Client: What surface of the target does this binder cover?

Consultant: It covers a patch on UPF0270 protein VCM66_2532 from Vibrio cholerae serotype O1, formed by the N-terminal segment, the helical stretch that follows, and strands and a loop nearer the C-terminus. The patch mixes hydrophobic side chains with glutamates and other polar groups.

Client: Here is the target sequence: MIIPWQEIAPETLDNLIREFVLREGTDYGDIEVSLDEKIAQVRTQLQSGQAVIVYSELHETVDIKCHPF

And here is the starting minibinder, 92 residues long: PSEIELMAMKHAALLKQTRRLIEDEANPNPREAKRILRELERMERRVPFLKASARARAKMSDELNFSIIYVRVVIRELEKRKAELAGGPPNQ

Modelled complex:
């Protein structure tokens, strides 16, 4: 289920992005890009439409997916 | 279990009910989804009054706020499916 990021309160959206980056950073193992830089990249991708927020009912997880087009 | 733990259990149960509404493709029920939304909104208003740490309350509030948005998206989807199954145009 695609969740419109525009409807999410700014503080909640910031927390979601932070949690996603921390989860993905652990999986990647790459730490040369700072946490704040990764957060800014995700925010830019959402604002440009390059990424969407997806809730998986099956996994009960929030994901951010790139290149939805 | 503490009050915030009971709220977390109810939150999980409401999300499971929402999933079942989405899975019932033959009988879309936006009215039941709207009932779930009202429950989530009531719970979210209750969070500041829970006996728990500020960190636990903030986490619960964020989770409920996200779920409220999610259920609103589900309501829109179920209304669309209901209209499509009825073959009915919107009211004029």

How does it sit on that patch?

Consultant: All structures and binding outcomes here are computed predictions, not experimental measurements. The binder's third helix makes most of the contacts, through Asp62, Phe66, Ile69, Tyr70, Val73 and Arg76, while its first helix adds Arg19 and Ile22. Each step makes one binder mutation in the best design so far and is compared with that design.

Client: What does p.Ala13Ser do, in the first helix?

Consultant: It is predicted to be tolerated, with no real change. Neither alanine nor serine keeps steady contact with the target, so the added hydroxyl has no evident partner there. Binder Val73 gains contact with target Ile3, but the starting design stays.

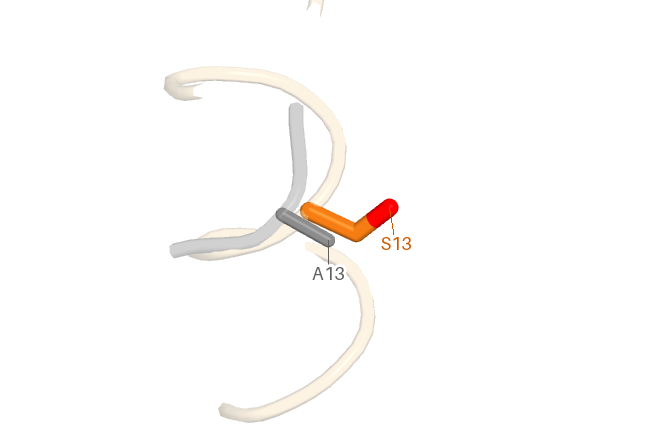
Close-up of p.Ala13Ser, with the old side chain gray and the new one orange; target residues, blue in close-ups, are too distant to be drawn here. Dashes in these pictures mark polar contacts in a single prediction; some don't hold up in repeat predictions, and the text doesn't count them.

Client: And p.Asn65Leu, in the third helix?

Consultant: This variant is predicted to bind worse. Asparagine lightly brushes target Thr12, whereas with leucine the binder cannot be placed reliably. The site may prefer a polar amide to a hydrocarbon, so Asn65 stays.

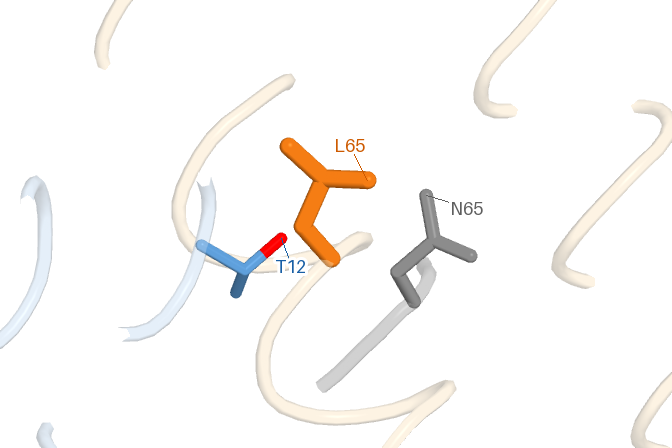
The p.Asn65Leu mutation beside target Thr12.

Client: What about p.Val73Phe, further along that helix?

Consultant: It is expected to reduce affinity and is dropped. Valine rests against target Met1 and Pro4; with phenylalanine, the binding arrangement becomes uncertain. The ring is plausibly too bulky to lie against the target's N-terminal segment.

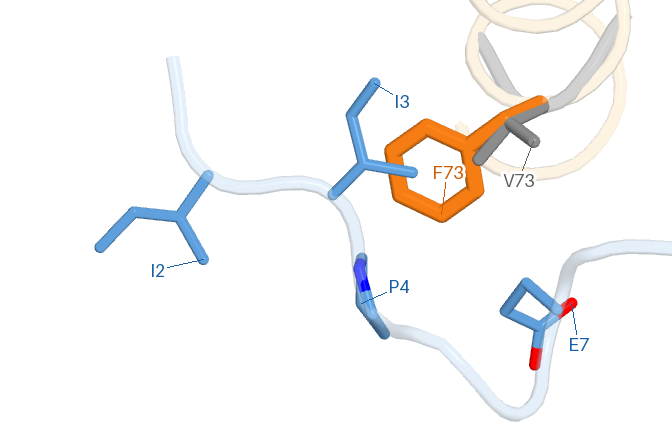
The p.Val73Phe mutation, with the old binder overlaid on the new pose, and target Ile2, Ile3, Pro4 and Glu7.

Client: How does p.Ala12Lys fare, in the first helix?

Consultant: The predicted effect is slightly positive. Alanine has no stable target contact, while the longer lysine just reaches target Glu60. Attraction between their opposite charges could explain the small gain. Lys12 is carried into the best design so far.

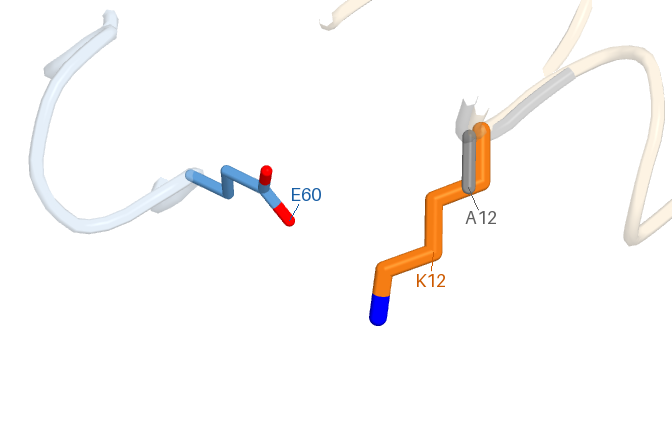
The p.Ala12Lys mutation with target Glu60.

Client: In the same helix, what happens with p.Arg19Val?

Consultant: Predicted binding is about the same, so arginine stays. It lies against target Glu57 and Leu58, and valine retains only Glu57. Elsewhere, binder Ile22 shifts from target Glu57 to Met1, while binder Asp62 and Phe66 lose packing against target Thr12 and Ile8, respectively. A positive charge seems dispensable here.

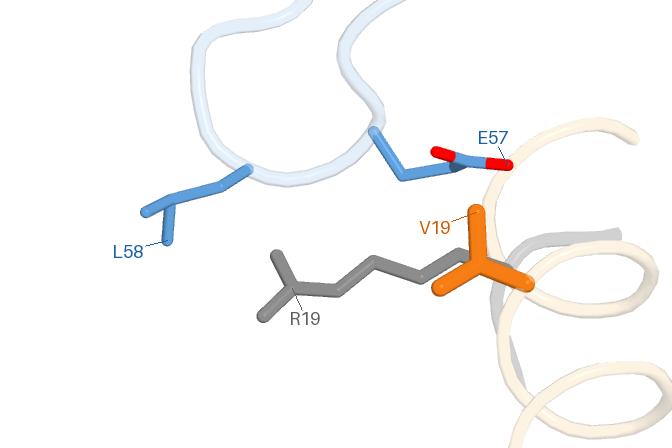
The p.Arg19Val mutation with target Glu57 and Leu58.

Client: And an aromatic ring there, p.Arg19Phe?

Consultant: That is also predicted to be tolerated, without a gain worth keeping. Phenylalanine holds target Glu57 and gives up Leu58. Binder Ile22 loses target Glu57, while binder Ile69 picks up target Ile3. Quite different shapes can apparently rest against this target loop.

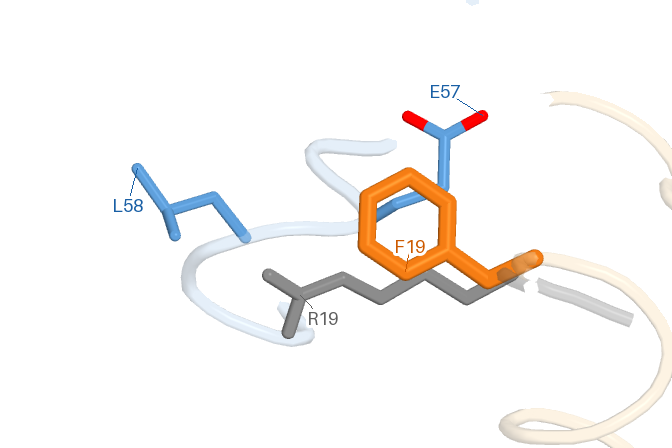
Target Glu57 and Leu58 alongside p.Arg19Phe.

Client: What does the step with p.Lys12Tyr give?

Consultant: It is predicted to diminish binding sharply. Lysine grazes target Glu60, but tyrosine leaves no dependable picture of the complex. Since uncharged alanine is only slightly behind lysine, the bulky ring is a likelier cause than the lost charge. Lys12 remains.

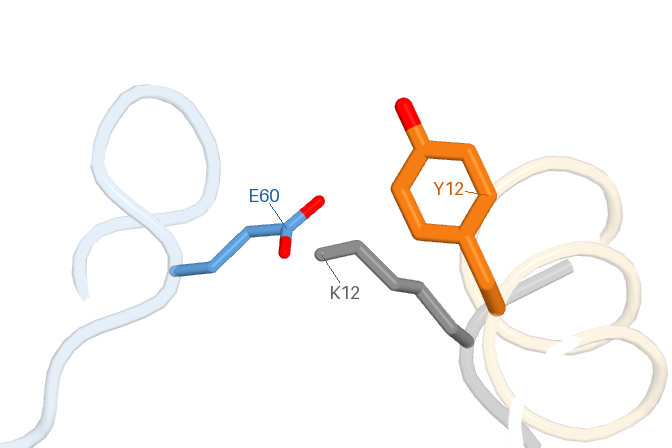
The p.Lys12Tyr mutation near target Glu60.

Client: How about p.Ile22Val, also in the first helix?

Consultant: The predicted effect is neutral, and Ile22 is retained. Removing a methyl group loosens the contact with target Glu57, suggesting that this packing contributes little. Binder Val73 also gains target Ile3, and binder Asp62 loses its packing against target Thr12.

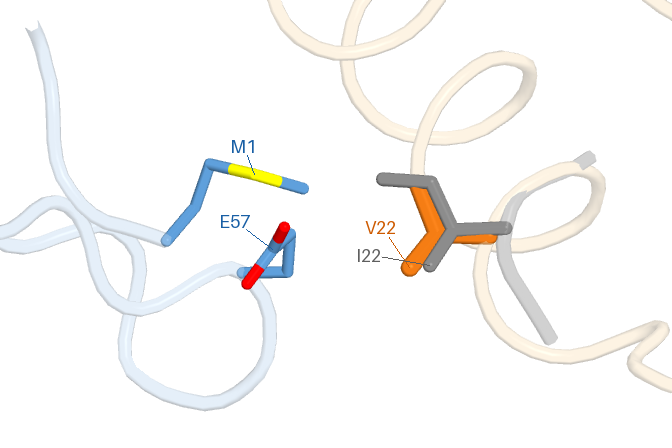
The p.Ile22Val mutation with target Met1 and Glu57.

Client: Back in the third helix, what of p.Val74Tyr?

Consultant: It is predicted to be damaging and is set aside. Valine only skims target Met1, and with tyrosine the binder's position is in doubt. Crowding by the ring is possible, though so light a contact does not settle the cause.

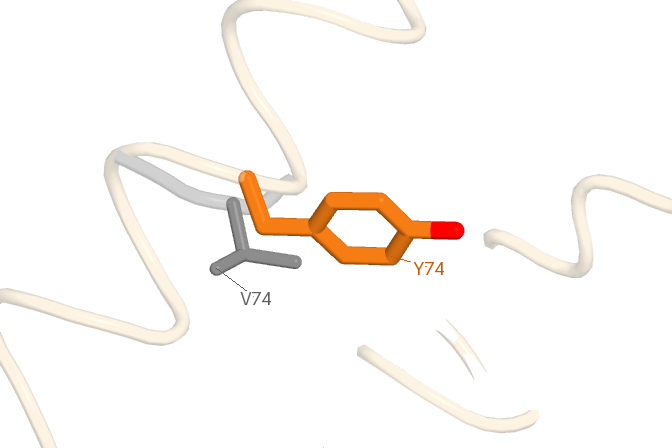
The p.Val74Tyr mutation, with the old binder overlaid on the new pose and no target residue near enough to draw.

Client: What is the outcome of p.Arg19Asn?

Consultant: This variant is predicted to bind far worse, so Arg19 stays. Arginine's contacts with target Glu57 and Leu58 give way to an unreliable complex. Arginine's long stem, valine and phenylalanine all offer nonpolar surface, which may be what the site needs. Asparagine offers little and is also a poor helix former.

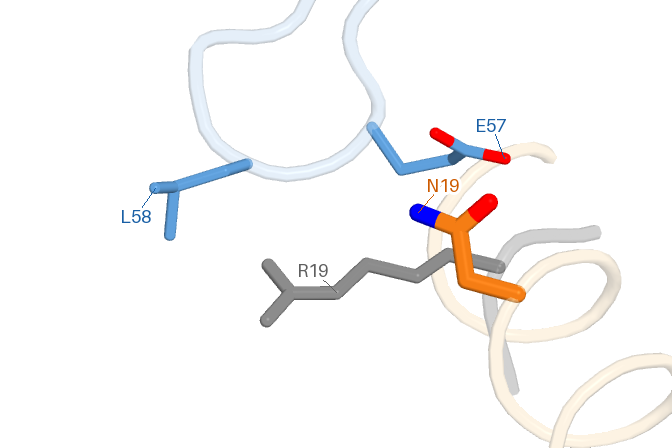
The p.Arg19Asn mutation beside target Glu57 and Leu58.

Client: And p.Tyr70Met, in the third helix?

Consultant: It is expected to reduce affinity greatly and is not kept. Tyrosine nestles among target Met1, Ile3, Tyr55 and Glu57, and hydrogen bonds to that glutamate. With methionine, no trustworthy arrangement emerges. A flexible chain probably cannot replace the flat ring and its hydroxyl.

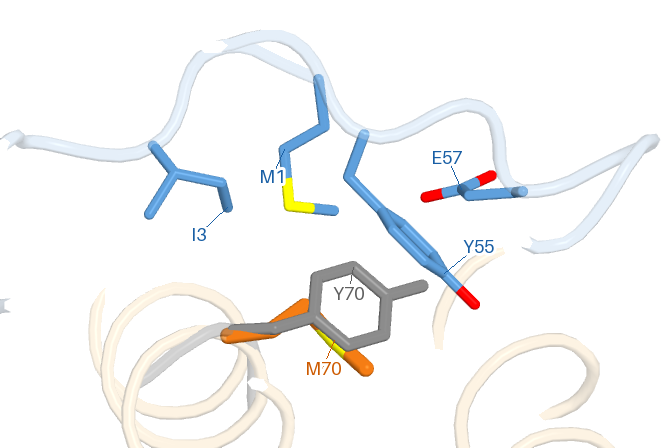
The p.Tyr70Met mutation among target Met1, Ile3, Tyr55 and Glu57.

Client: Earlier in that helix, what does p.Asp62Leu do?

Consultant: The predicted effect is strongly negative. Aspartate hydrogen bonds to target Thr12 and Asn15 and sits against the threonine. Leucine's side chain cannot make such bonds, which may be why this variant's placement is uncertain. Asp62 is retained.

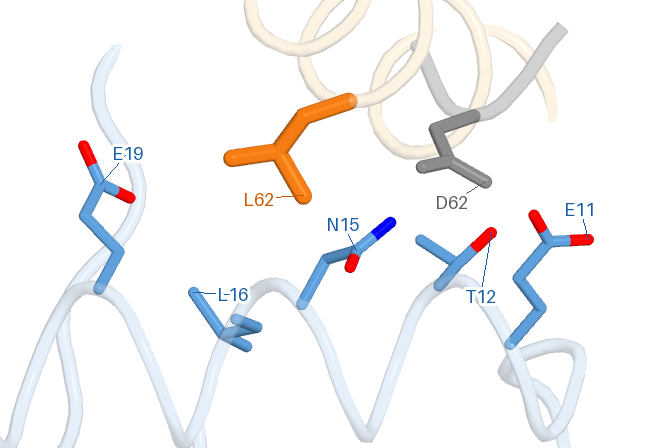
The p.Asp62Leu mutation with target Glu11, Thr12, Asn15, Leu16 and Glu19.

Client: What about p.Arg76His, later in the helix?

Consultant: It is predicted to diminish binding, so arginine stays. Arginine forms a salt bridge with target Glu7, while the histidine variant has no well-defined binding mode. Histidine is shorter and mostly uncharged at neutral pH, making it a doubtful partner for that glutamate.

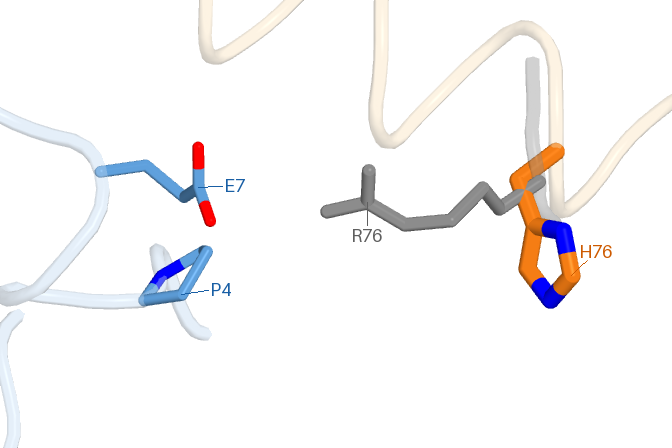
The p.Arg76His mutation with target Pro4 and Glu7.

Client: How does p.Tyr70Phe compare with the best design so far?

Consultant: It is predicted to be very damaging and is dropped. Tyrosine contacts target Met1, Ile3, Tyr55 and Glu57, yet removing just its hydroxyl leaves the complex unresolved. Phenylalanine and methionine both lack that group, suggesting that it matters, perhaps through the hydrogen bond to target Glu57.

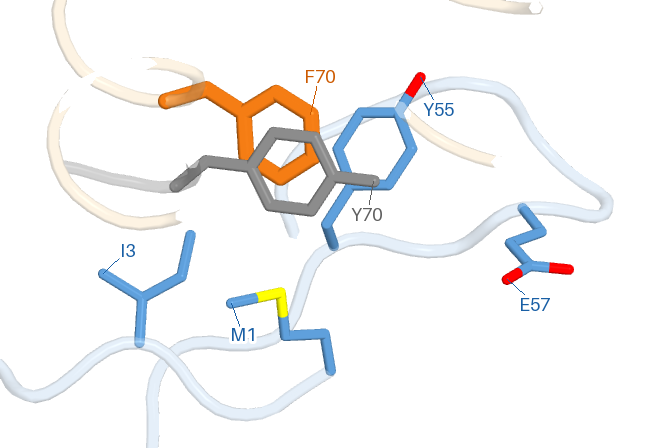
Target Met1, Ile3, Tyr55 and Glu57 around p.Tyr70Phe.

Client: One helical turn earlier, what happens with p.Phe66Leu?

Consultant: It is predicted to be advantageous, and Leu66 joins the best design so far. Phenylalanine contacts target Ile3, Ile8, Leu16, Tyr55 and Val62; leucine contacts target Ile8, Thr12 and Val62. Binder Leu15 now reaches target Tyr55 and Glu60, and binder Asn65 hydrogen bonds to the backbone of target Ala9, although binder Val73 loses target Pro4. The smaller hydrophobic side chain may let its neighbours settle closer, outweighing its own lost contacts.

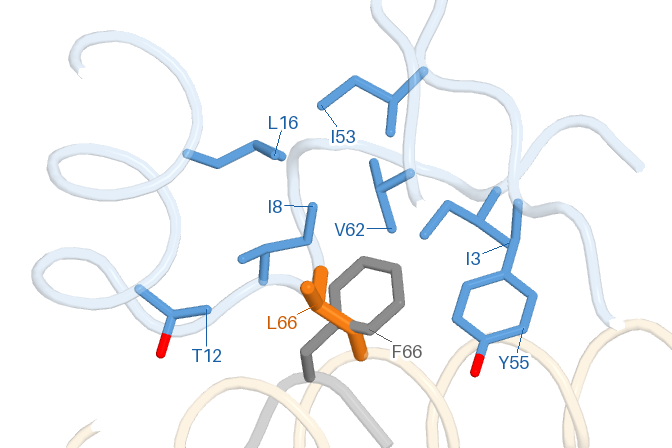
The p.Phe66Leu mutation with target Ile3, Ile8, Thr12, Leu16, Ile53, Tyr55 and Val62.

Client: And p.Ile69Val, on the same face of the helix?

Consultant: It is predicted to boost binding greatly and is carried forward. Both side chains touch target Ile3, Pro4, Glu7 and Ile8, so those contacts alone do not explain the gain. Binder Asn65 adds packing against target Ala9 and binder Val73 regains target Pro4, while binder Leu15 loses target Tyr55. Valine perhaps fills the same space with less crowding.

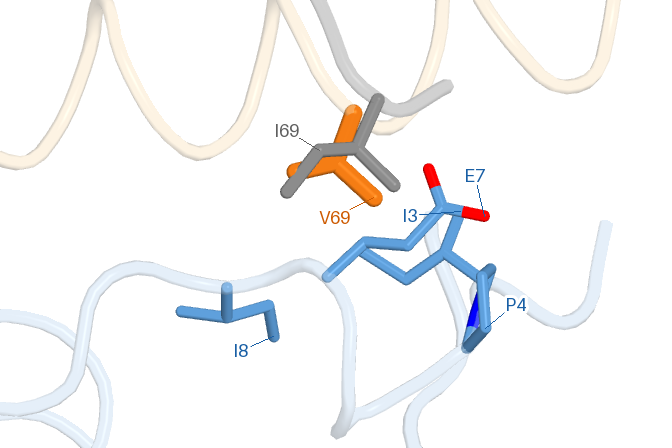
The p.Ile69Val mutation among target Ile3, Pro4, Glu7 and Ile8.

Client: What follows from p.Arg76Tyr?

Consultant: The variant is predicted to bind worse and is not kept. Arginine's salt bridge to target Glu7 disappears, and tyrosine makes no lasting target contact. Binder Arg72 loses its own bridge to that glutamate, though binder Tyr70 gains target Ile3. Together with the histidine result, this points to a preference for positive charge.

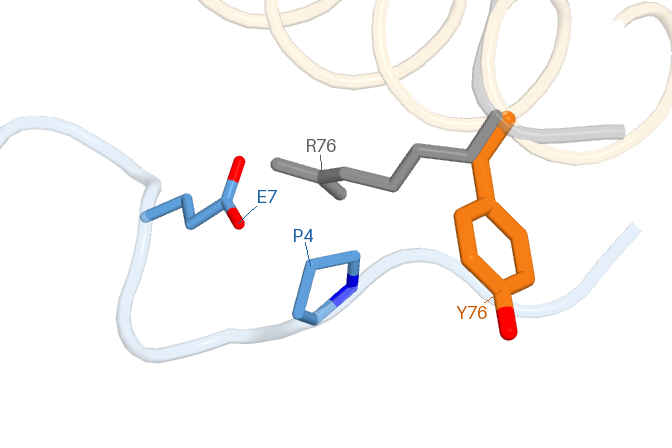
Target Pro4 and Glu7 shown with p.Arg76Tyr.

Client: What does p.Val69Lys do?

Consultant: It is expected to reduce affinity severely, so Val69 stays. Valine fits among target Ile3, Pro4, Glu7 and Ile8, whereas the lysine variant cannot be positioned with confidence. Despite the nearby glutamate, this largely nonpolar site probably cannot accommodate a long, charged chain.

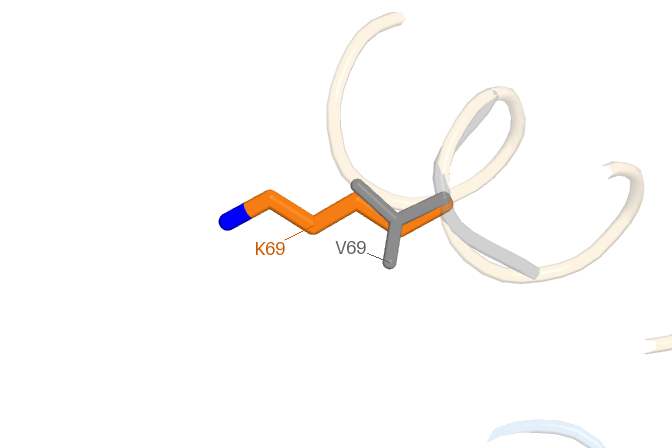
The p.Val69Lys mutation, with the old binder superimposed on the new pose and no target residue close enough to show.

Client: And p.Val74Leu?

Consultant: It is predicted to be tolerated, with no clear benefit, and valine stays. In the best design so far, valine rests against target Met1; leucine makes only glancing contact. Binder Arg72 also loses its salt bridge to target Glu7, suggesting that this bridge is dispensable.

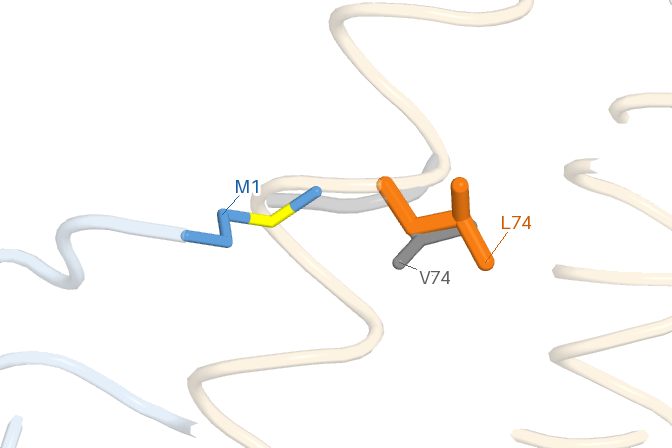
The p.Val74Leu mutation beside target Met1.

Client: Which design is best overall?

Consultant: The one combining p.Ala12Lys, p.Phe66Leu and p.Ile69Val. It is predicted to bind far better than the start, with a confidently modelled interface. Its sequence is: PSEIELMAMKHKALLKQTRRLIEDEANPNPREAKRILRELERMERRVPFLKASARARAKMSDELNLSIVYVRVVIRELEKRKAELAGGPPNQ

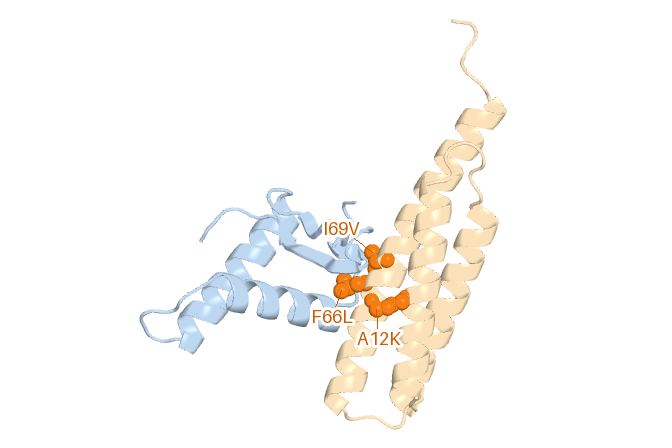
The whole final complex, with the target pale blue, the binder pale orange and side chains that differ from the start as orange spheres.

Client: So what does this target want from a binder?

Consultant: The predictions favor a helix presenting modestly sized hydrophobic side chains: Leu66 against target Ile8, Thr12 and Val62, and Val69 and Val73 against the target's N-terminal segment. They favor tyrosine at binder position 70, against target Met1, Tyr55 and Glu57, although its earlier hydrogen bond is absent from the final model.

Around that core, they favor polar partners: binder Asp62 for target Thr12 and Asn15, binder Asn65 for the backbone of target Ala9, and binder Arg76 for target Glu7. Binder Lys12, which forms a salt bridge with target Glu60 in the final model, adds a little.

Binder positions 13, 19, 22 and 74 allow some variation. The predictions argue against bulky rings at 12, 73 and 74, asparagine at 19, lysine at 69, and giving up the polar groups at 62, 65 and 70 or the positive charge at 76.